A tyrosine sits on a loop of our target, a DUF86 domain-containing protein from Pseudomonadota, beside helices that offer both greasy and polar side chains. Facing it is a minibinder of 81 residues.

The target sequence is: MSTDRAPAHLADMLGFSEELQSLVVGLSPTEFQSQRVLCLAVEKLFINLGEAAARMGDSNVQFPQIPWRQIIGLRNILAHGYEQVAHEILYQTIVQELPALSESLRVALQVRVHGSTVSGSL

The starting binder is: MTKEEMVEELARRLELPPEEAEEFRRNAAEALEEAEARQPPGAPLTPGQVLFKLFMVLIASPNVTDRKLEAFFEFAREVLQ

Backbone model:
Amino acid sequence: MSTDRAPAHLADMLGFSEELQSLVVGLSPTEFQSQRVLCLAVEKLFINLGEAAARMGDSNVQFPQIPWRQIIGLRNILAHGYEQVAHEILYQTIVQELPALSESLRVALQVRVHGSTVSGSL
Amino acid sequence: MTKEEMVEELARRLELPPEEAEEFRRNAAEALEEAEARQPPGAPLTPGQVLFKLFMVLIASPNVTDRKLEAFFEFAREVLQ
Repeated sequence: MSTDRAPAHLADMLGFSEELQSLVVGLSPTEFQSQRVLCLAVEKLFINLGEAAARMGDSNVQFPQIPWRQIIGLRNILAHGYEQVAHEILYQTIVQELPALSESLRVALQVRVHGSTVSGSL
Repeated sequence: MTKEEMVEELARRLELPPEEAEEFRRNAAEALEEAEARQPPGAPLTPGQVLFKLFMVLIASPNVTDRKLEAFFEFAREVLQ
């Protein structure tokens, strides 16, 4: 019935956000930074998160509380392959920003799946 | 390096025009003030916490460029080494 791809993109973003959070559970910034494979996985997941965010296109205006520019901007940095990326910044983004992002995505997904931009049943 | 010195040095490295530099300083001061308010009394922000807030200010700007991002990460690496 629906050809609307926004729910799929929101679900992808939520999944990446939850996976990122799970990867650093119980780790200090120093412990995270010392684990090269984990740092690379985190970089890739942030790139995937930003790609899903970019695929929202104009649909993102419905959810202005989600920091689209920051998410897409971080993907652009990481896609350039900067070896000097300060992994502490990625760690801080996960622990300080992603819990709220996941909640916003969860709400946005419910709104988009159960209704249009103006006709949600809530 | 104090958080104020970090803000000024980063603004210099970003090569911001005067109007953009003032906007950056204002936004940075607000972000750092909010972060300090969440700290225990007498606990200063760490350099990593300061850099994180400055990063968020930078990437929220409509004027962010690849050059500015490269300058930020170069500065961050120097601060955190």

Every structure here is modelled, and every effect on binding is an estimate that no experiment has tested.

At the start, the binder's third helix lies against target residues including Gln70, Leu74, Ile77, Ile89 and Glu97. Its fourth helix reaches the target's Val85 and that loop tyrosine, Tyr82.

We begin with L69I, which leaves predicted affinity essentially unchanged. On the binder's fourth helix, leucine and isoleucine both rest against target Ile77, so the starting sequence remains the working design.

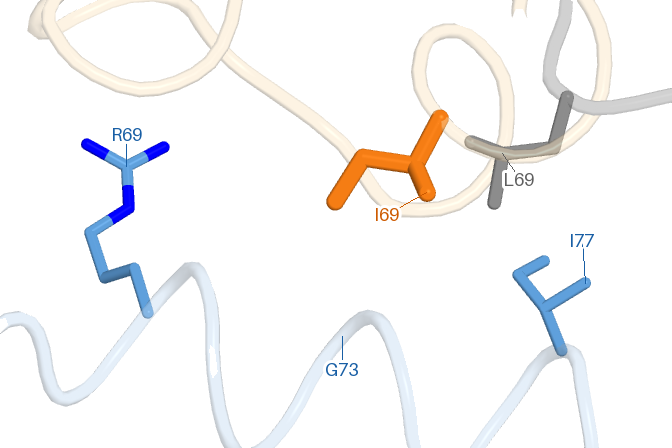
L69I near target Arg69, Gly73 and Ile77, with the old side chain gray, the new one orange and target residues blue. Throughout, dashed lines are the polar contacts of just the one model drawn; a bond that most other predictions lack is treated as absent in the text.

The computed outcome of S61E is no real change in binding. The binder's loop serine has a backbone hydrogen bond to target Arg69, while glutamate finds no lasting partner. That bond seems dispensable, but we keep the serine.

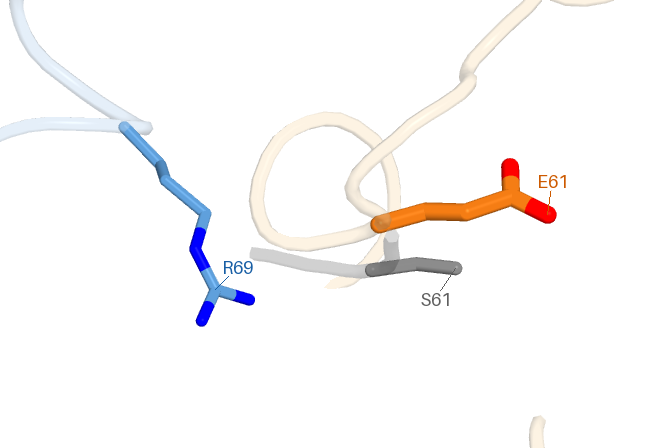
S61E beside target Arg69.

The model suggests that Q39L leaves affinity about where it was. Neither side chain engages the target from this binder loop, and the mutation is set aside.

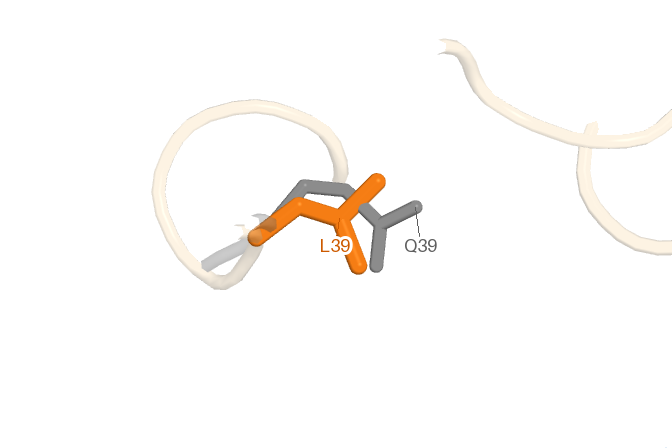
Q39L, with the old binder overlaid on the new pose and no target residue nearby.

The A60Y+V64Q variant shows much the same predicted binding. On the third helix, binder position 60 trades a backbone hydrogen bond to target Arg69 for packing against Gln70, while the binder's new loop glutamine picks up a backbone bond to Arg69. These changes may offset each other, and neither goes forward.

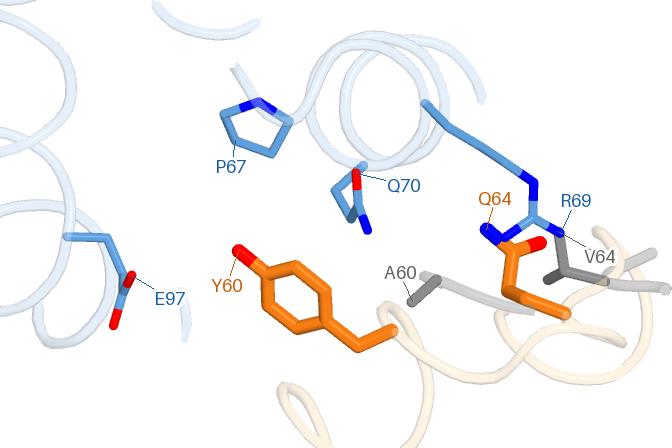
A60Y+V64Q with target Pro67, Arg69, Gln70 and Glu97.

Introducing F55Y greatly increases predicted affinity. Both rings reach from the third helix onto the target's hydrophobic Leu74, Ile77 and Ile89, so the local contacts don't explain the gain. Elsewhere, binder Met56 gains a backbone hydrogen bond to target Gln70, and binder Phe73 and Ala76 meet target Tyr82 and Val85, respectively, while binder Leu69 and Arg77 lose contacts. Perhaps the added hydroxyl changes how the helices settle. This becomes the working design.

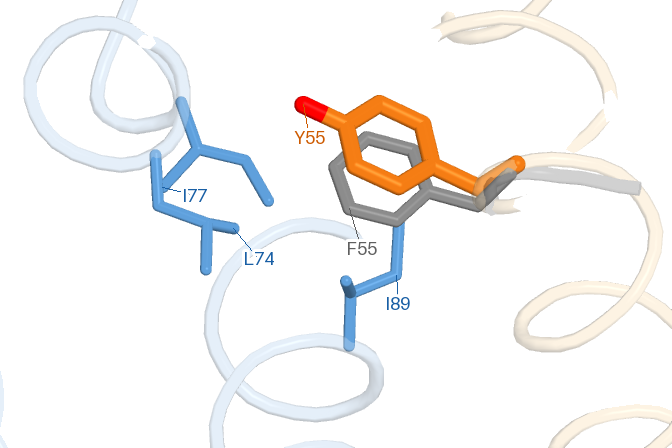
F55Y with target Leu74, Ile77 and Ile89.

The outcome of P18G is no appreciable change in modelled binding. This second-helix position has no stable contact with the target either way, and proline stays.

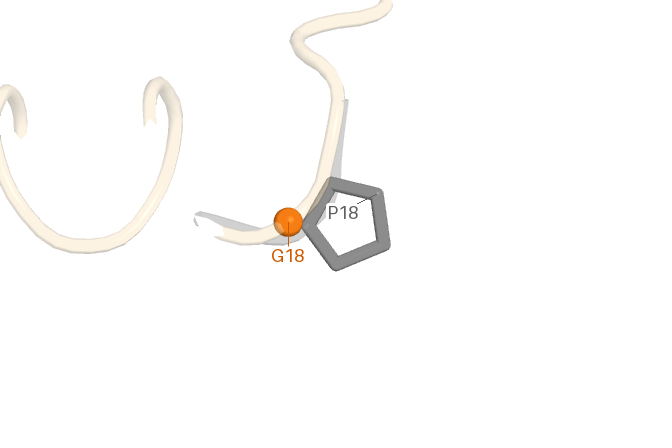
P18G, with no target residue close enough to draw.

The model suggests that Y55E leaves affinity far lower than before. The binder can no longer be placed reliably, so there are no new contacts to read. Presumably a charged carboxylate is a poor substitute for a ring covering target Leu74, Ile77 and Ile89. We keep tyrosine.

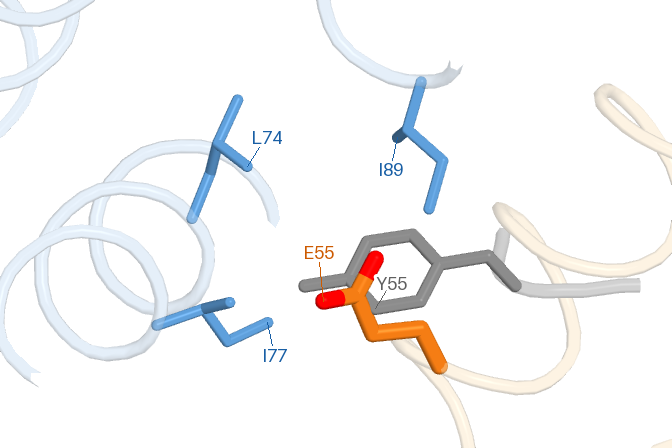
Y55E with target Leu74, Ile77 and Ile89.

The L80V variant shows reduced binding in the model. From the end of the fourth helix, leucine touches target Val85 and Glu88, whereas valine reaches only Val85. Binder Glu70 also loses its hydrogen bond and packing with target Tyr82. Leucine's extra length may help seat this helix, and it stays.

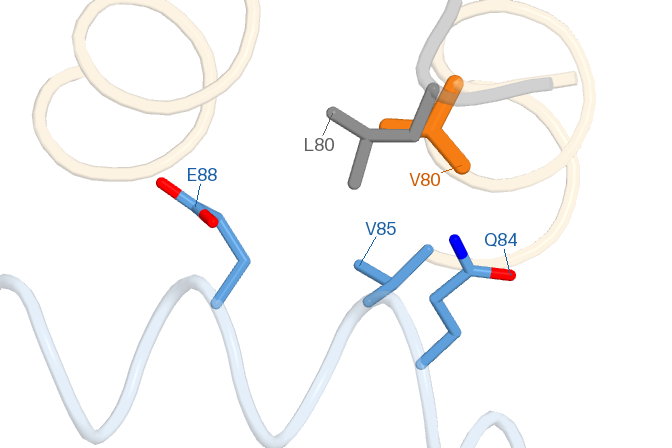
L80V near target Gln84, Val85 and Glu88.

Introducing Y55F+F73R sharply decreases predicted affinity, leaving no trustworthy arrangement of the complex. The pair undoes the earlier tyrosine gain and puts a charge where binder Phe73 lay against target Ile77, Tyr82 and Val85. Either could hurt, and this trial can't apportion the loss. Both are dropped.

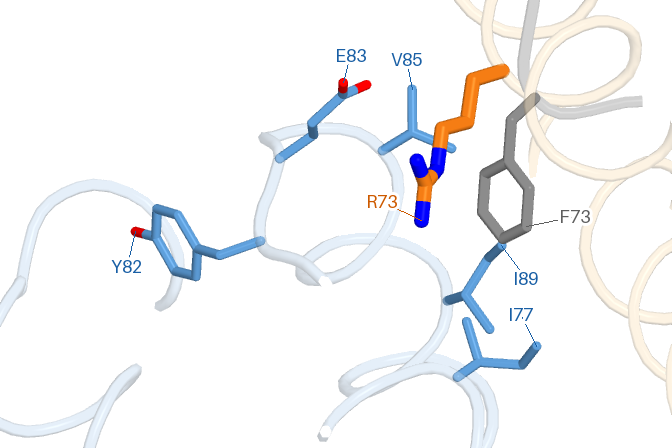
The F73R mutation among target Ile77, Tyr82, Glu83, Val85 and Ile89.

The expected outcome of M56R is a loss of binding. On the third helix, methionine gives packing and a backbone hydrogen bond to target Gln70; arginine turns instead to target Glu97, forming a salt bridge. Neighbouring binder residues gain contacts, but binder Glu70 lets go of target Tyr82. The charge pair apparently doesn't repay those losses, so methionine remains.

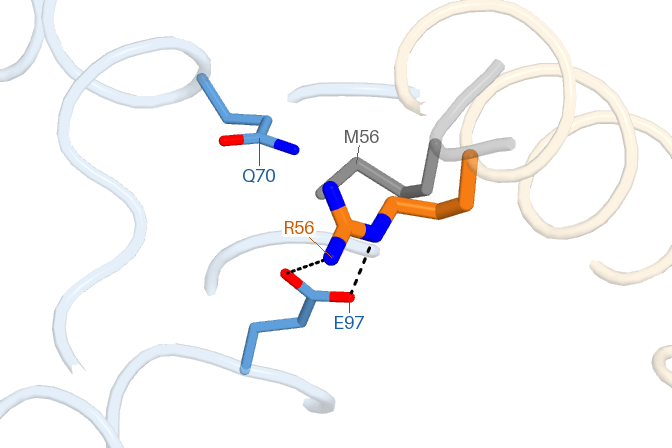
M56R with target Gln70 and Glu97.

For G48N, the model puts affinity far below that of the working design. This third-helix glycine only grazes target Glu88 and Gln92, and with asparagine the binder finds no convincing placement. There may be little room for a side chain here. We keep glycine.

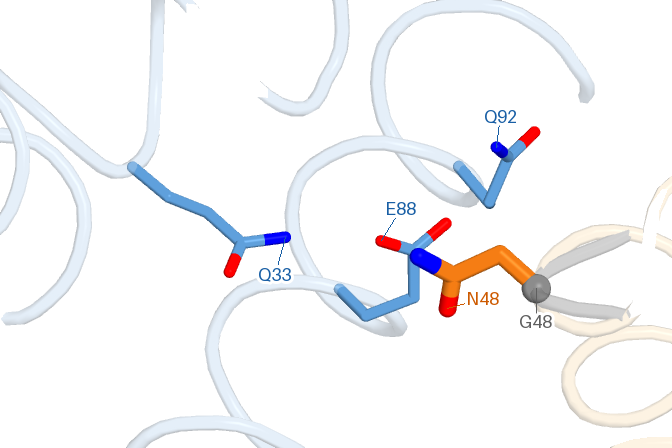
G48N, overlaid on the earlier design's pose, near target Gln33, Glu88 and Gln92.

The G48Y variant shows greatly reduced predicted binding. Tyrosine does lean on target Glu88, but binder Leu80 loses that same partner, and binder Glu70 stops packing against target Tyr82. The ring plausibly wedges the fourth helix away, and it is not retained.

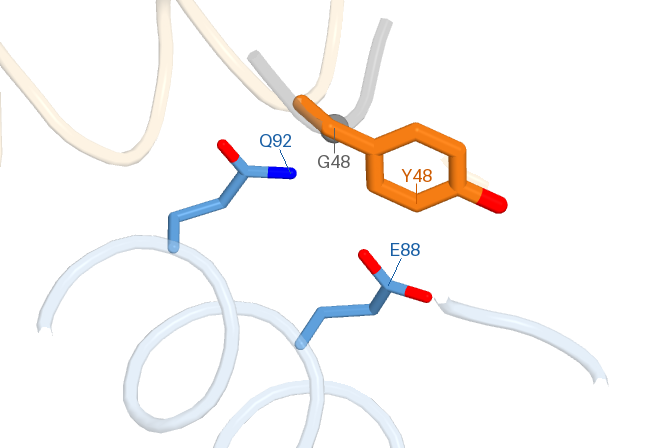
G48Y beside target Glu88 and Gln92.

Introducing L32V increases computed affinity. Neither residue makes a steady target contact from the second helix. At the interface, binder Phe52 gains target Ile89, while binder Met56 loses its contacts with target Gln70. Altered packing within the binder might be responsible, though the contacts offer no clear explanation. Val32 joins Tyr55 in the working design.

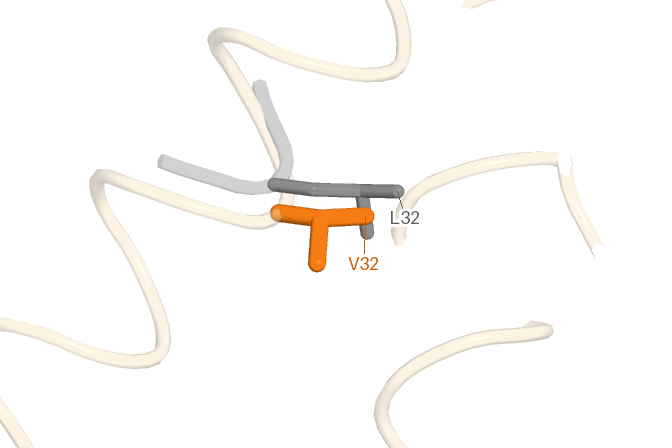
L32V, with no target residue in range.

The predicted outcome of G48R is a large loss of binding. Arginine forms a salt bridge with target Glu88, which glycine only brushed, and the binder gains contacts with target Gln70. However, binder Glu70 and Glu74 lose their packing on target Tyr82, and binder Ala60 loses its backbone bond to target Arg69. Even a complementary charge seems unable to pay for bulk here, so glycine stays.

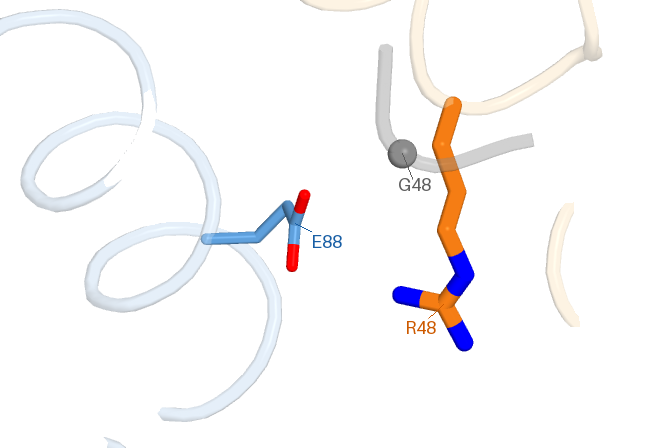
G48R beside target Glu88.

The model suggests that F52Q leaves affinity higher than before. On the third helix, phenylalanine lay across a largely polar patch: target Gln92, Thr93, Gln96 and Glu97, next to Ile89. Glutamine still fits against Ile89, Gln92 and Thr93, and adds hydrogen bonds to Thr93 and Glu97, so an amide probably suits this surface better.

Nearby, binder Tyr55 now hydrogen bonds to the target backbone at Gly73 and Ile77, and binder Met56 regains its backbone bond to target Gln70, although binder Phe73 slips off target Val85. We carry Gln52 forward.

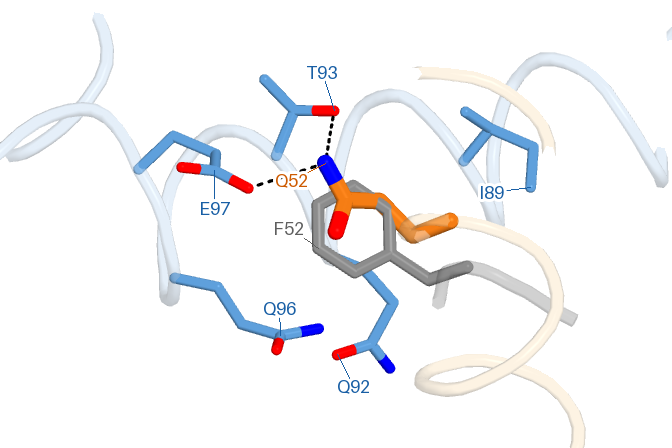
F52Q with target Ile89, Gln92, Thr93, Gln96 and Glu97.

Tried on this working design, P18G shows practically unchanged predicted binding. The position remains away from the target, and a new contact between binder Leu69 and target Asn76 brings no evident benefit. Proline stays again.

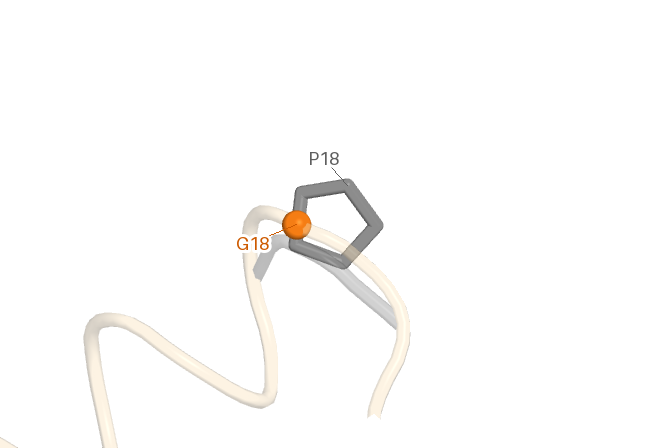
P18G in this background, with no target residue nearby.

Introducing V64A+E74R increases predicted affinity. Binder loop position 64 has no steady target contact before or after. On the fourth helix, Arg74 lies against target Tyr82, which glutamate scarcely reached. Binder Phe73 recovers target Val85, while binder Tyr55 loses its hydrogen bonds to the target backbone. Arginine often pairs well with aromatic rings, which could explain the gain, but neither mutation is tested alone. Both enter the working design.

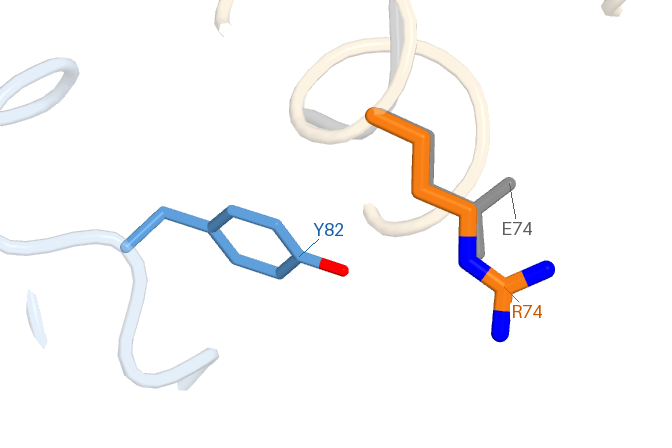
The E74R mutation beside target Tyr82.

The modelled outcome of G48S+Q52H is a large loss of binding, with no dependable structure for the complex. Serine adds a side chain near target Glu88 and Gln92, and histidine may fail to reproduce glutamine's hydrogen bonds to target Thr93 and Glu97. We can't separate these effects, and we keep neither.

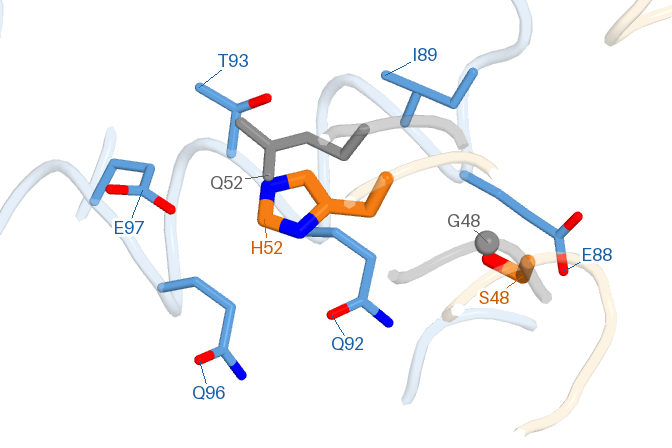
G48S+Q52H with target Glu88, Ile89, Gln92, Thr93, Gln96 and Glu97.

The best design overall therefore carries L32V+F52Q+F55Y+V64A+E74R. Its interface is modelled with confidence, and it is predicted to bind far better than the starting binder.

Its sequence is: MTKEEMVEELARRLELPPEEAEEFRRNAAEAVEEAEARQPPGAPLTPGQVLQKLYMVLIASPNATDRKLEAFFRFAREVLQ

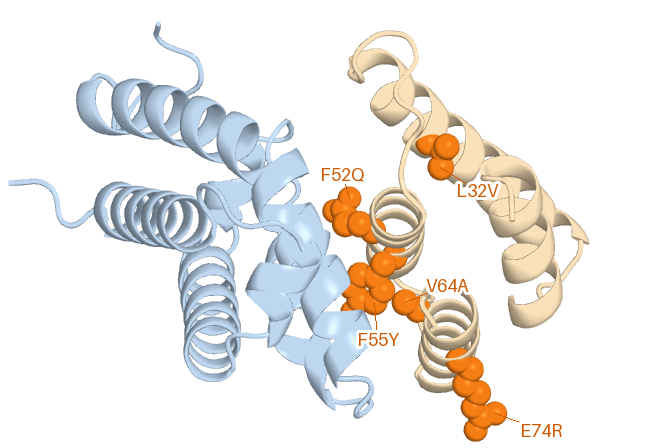
The whole final complex, with the target pale blue, the binder pale orange and side chains that differ from the start as orange spheres.

So what does this target want? On the binder's third helix, the predictions favor tyrosine at 55 over the target's Leu74, Ile77 and Ile89, and glutamine at 52 to hydrogen bond with its Thr93 and Glu97. They prefer methionine to arginine at binder position 56, beside target Gln70, and glycine at binder position 48.

On the fourth helix, they favor surrounding target Tyr82 with the binder's hydrogen-bonding Glu70, aromatic Phe73 and long Arg74 and Arg77, with binder Leu80 reaching target Val85 and Glu88. Support for Arg74 comes only together with the binder's Ala64. Away from the interface, valine is favored at binder position 32.

The predictions argue against a carboxylate at binder position 55, a shorter side chain at 80, or added bulk at 48. They also caution against trusting a new salt bridge when it comes with a looser hold on the target's Tyr82.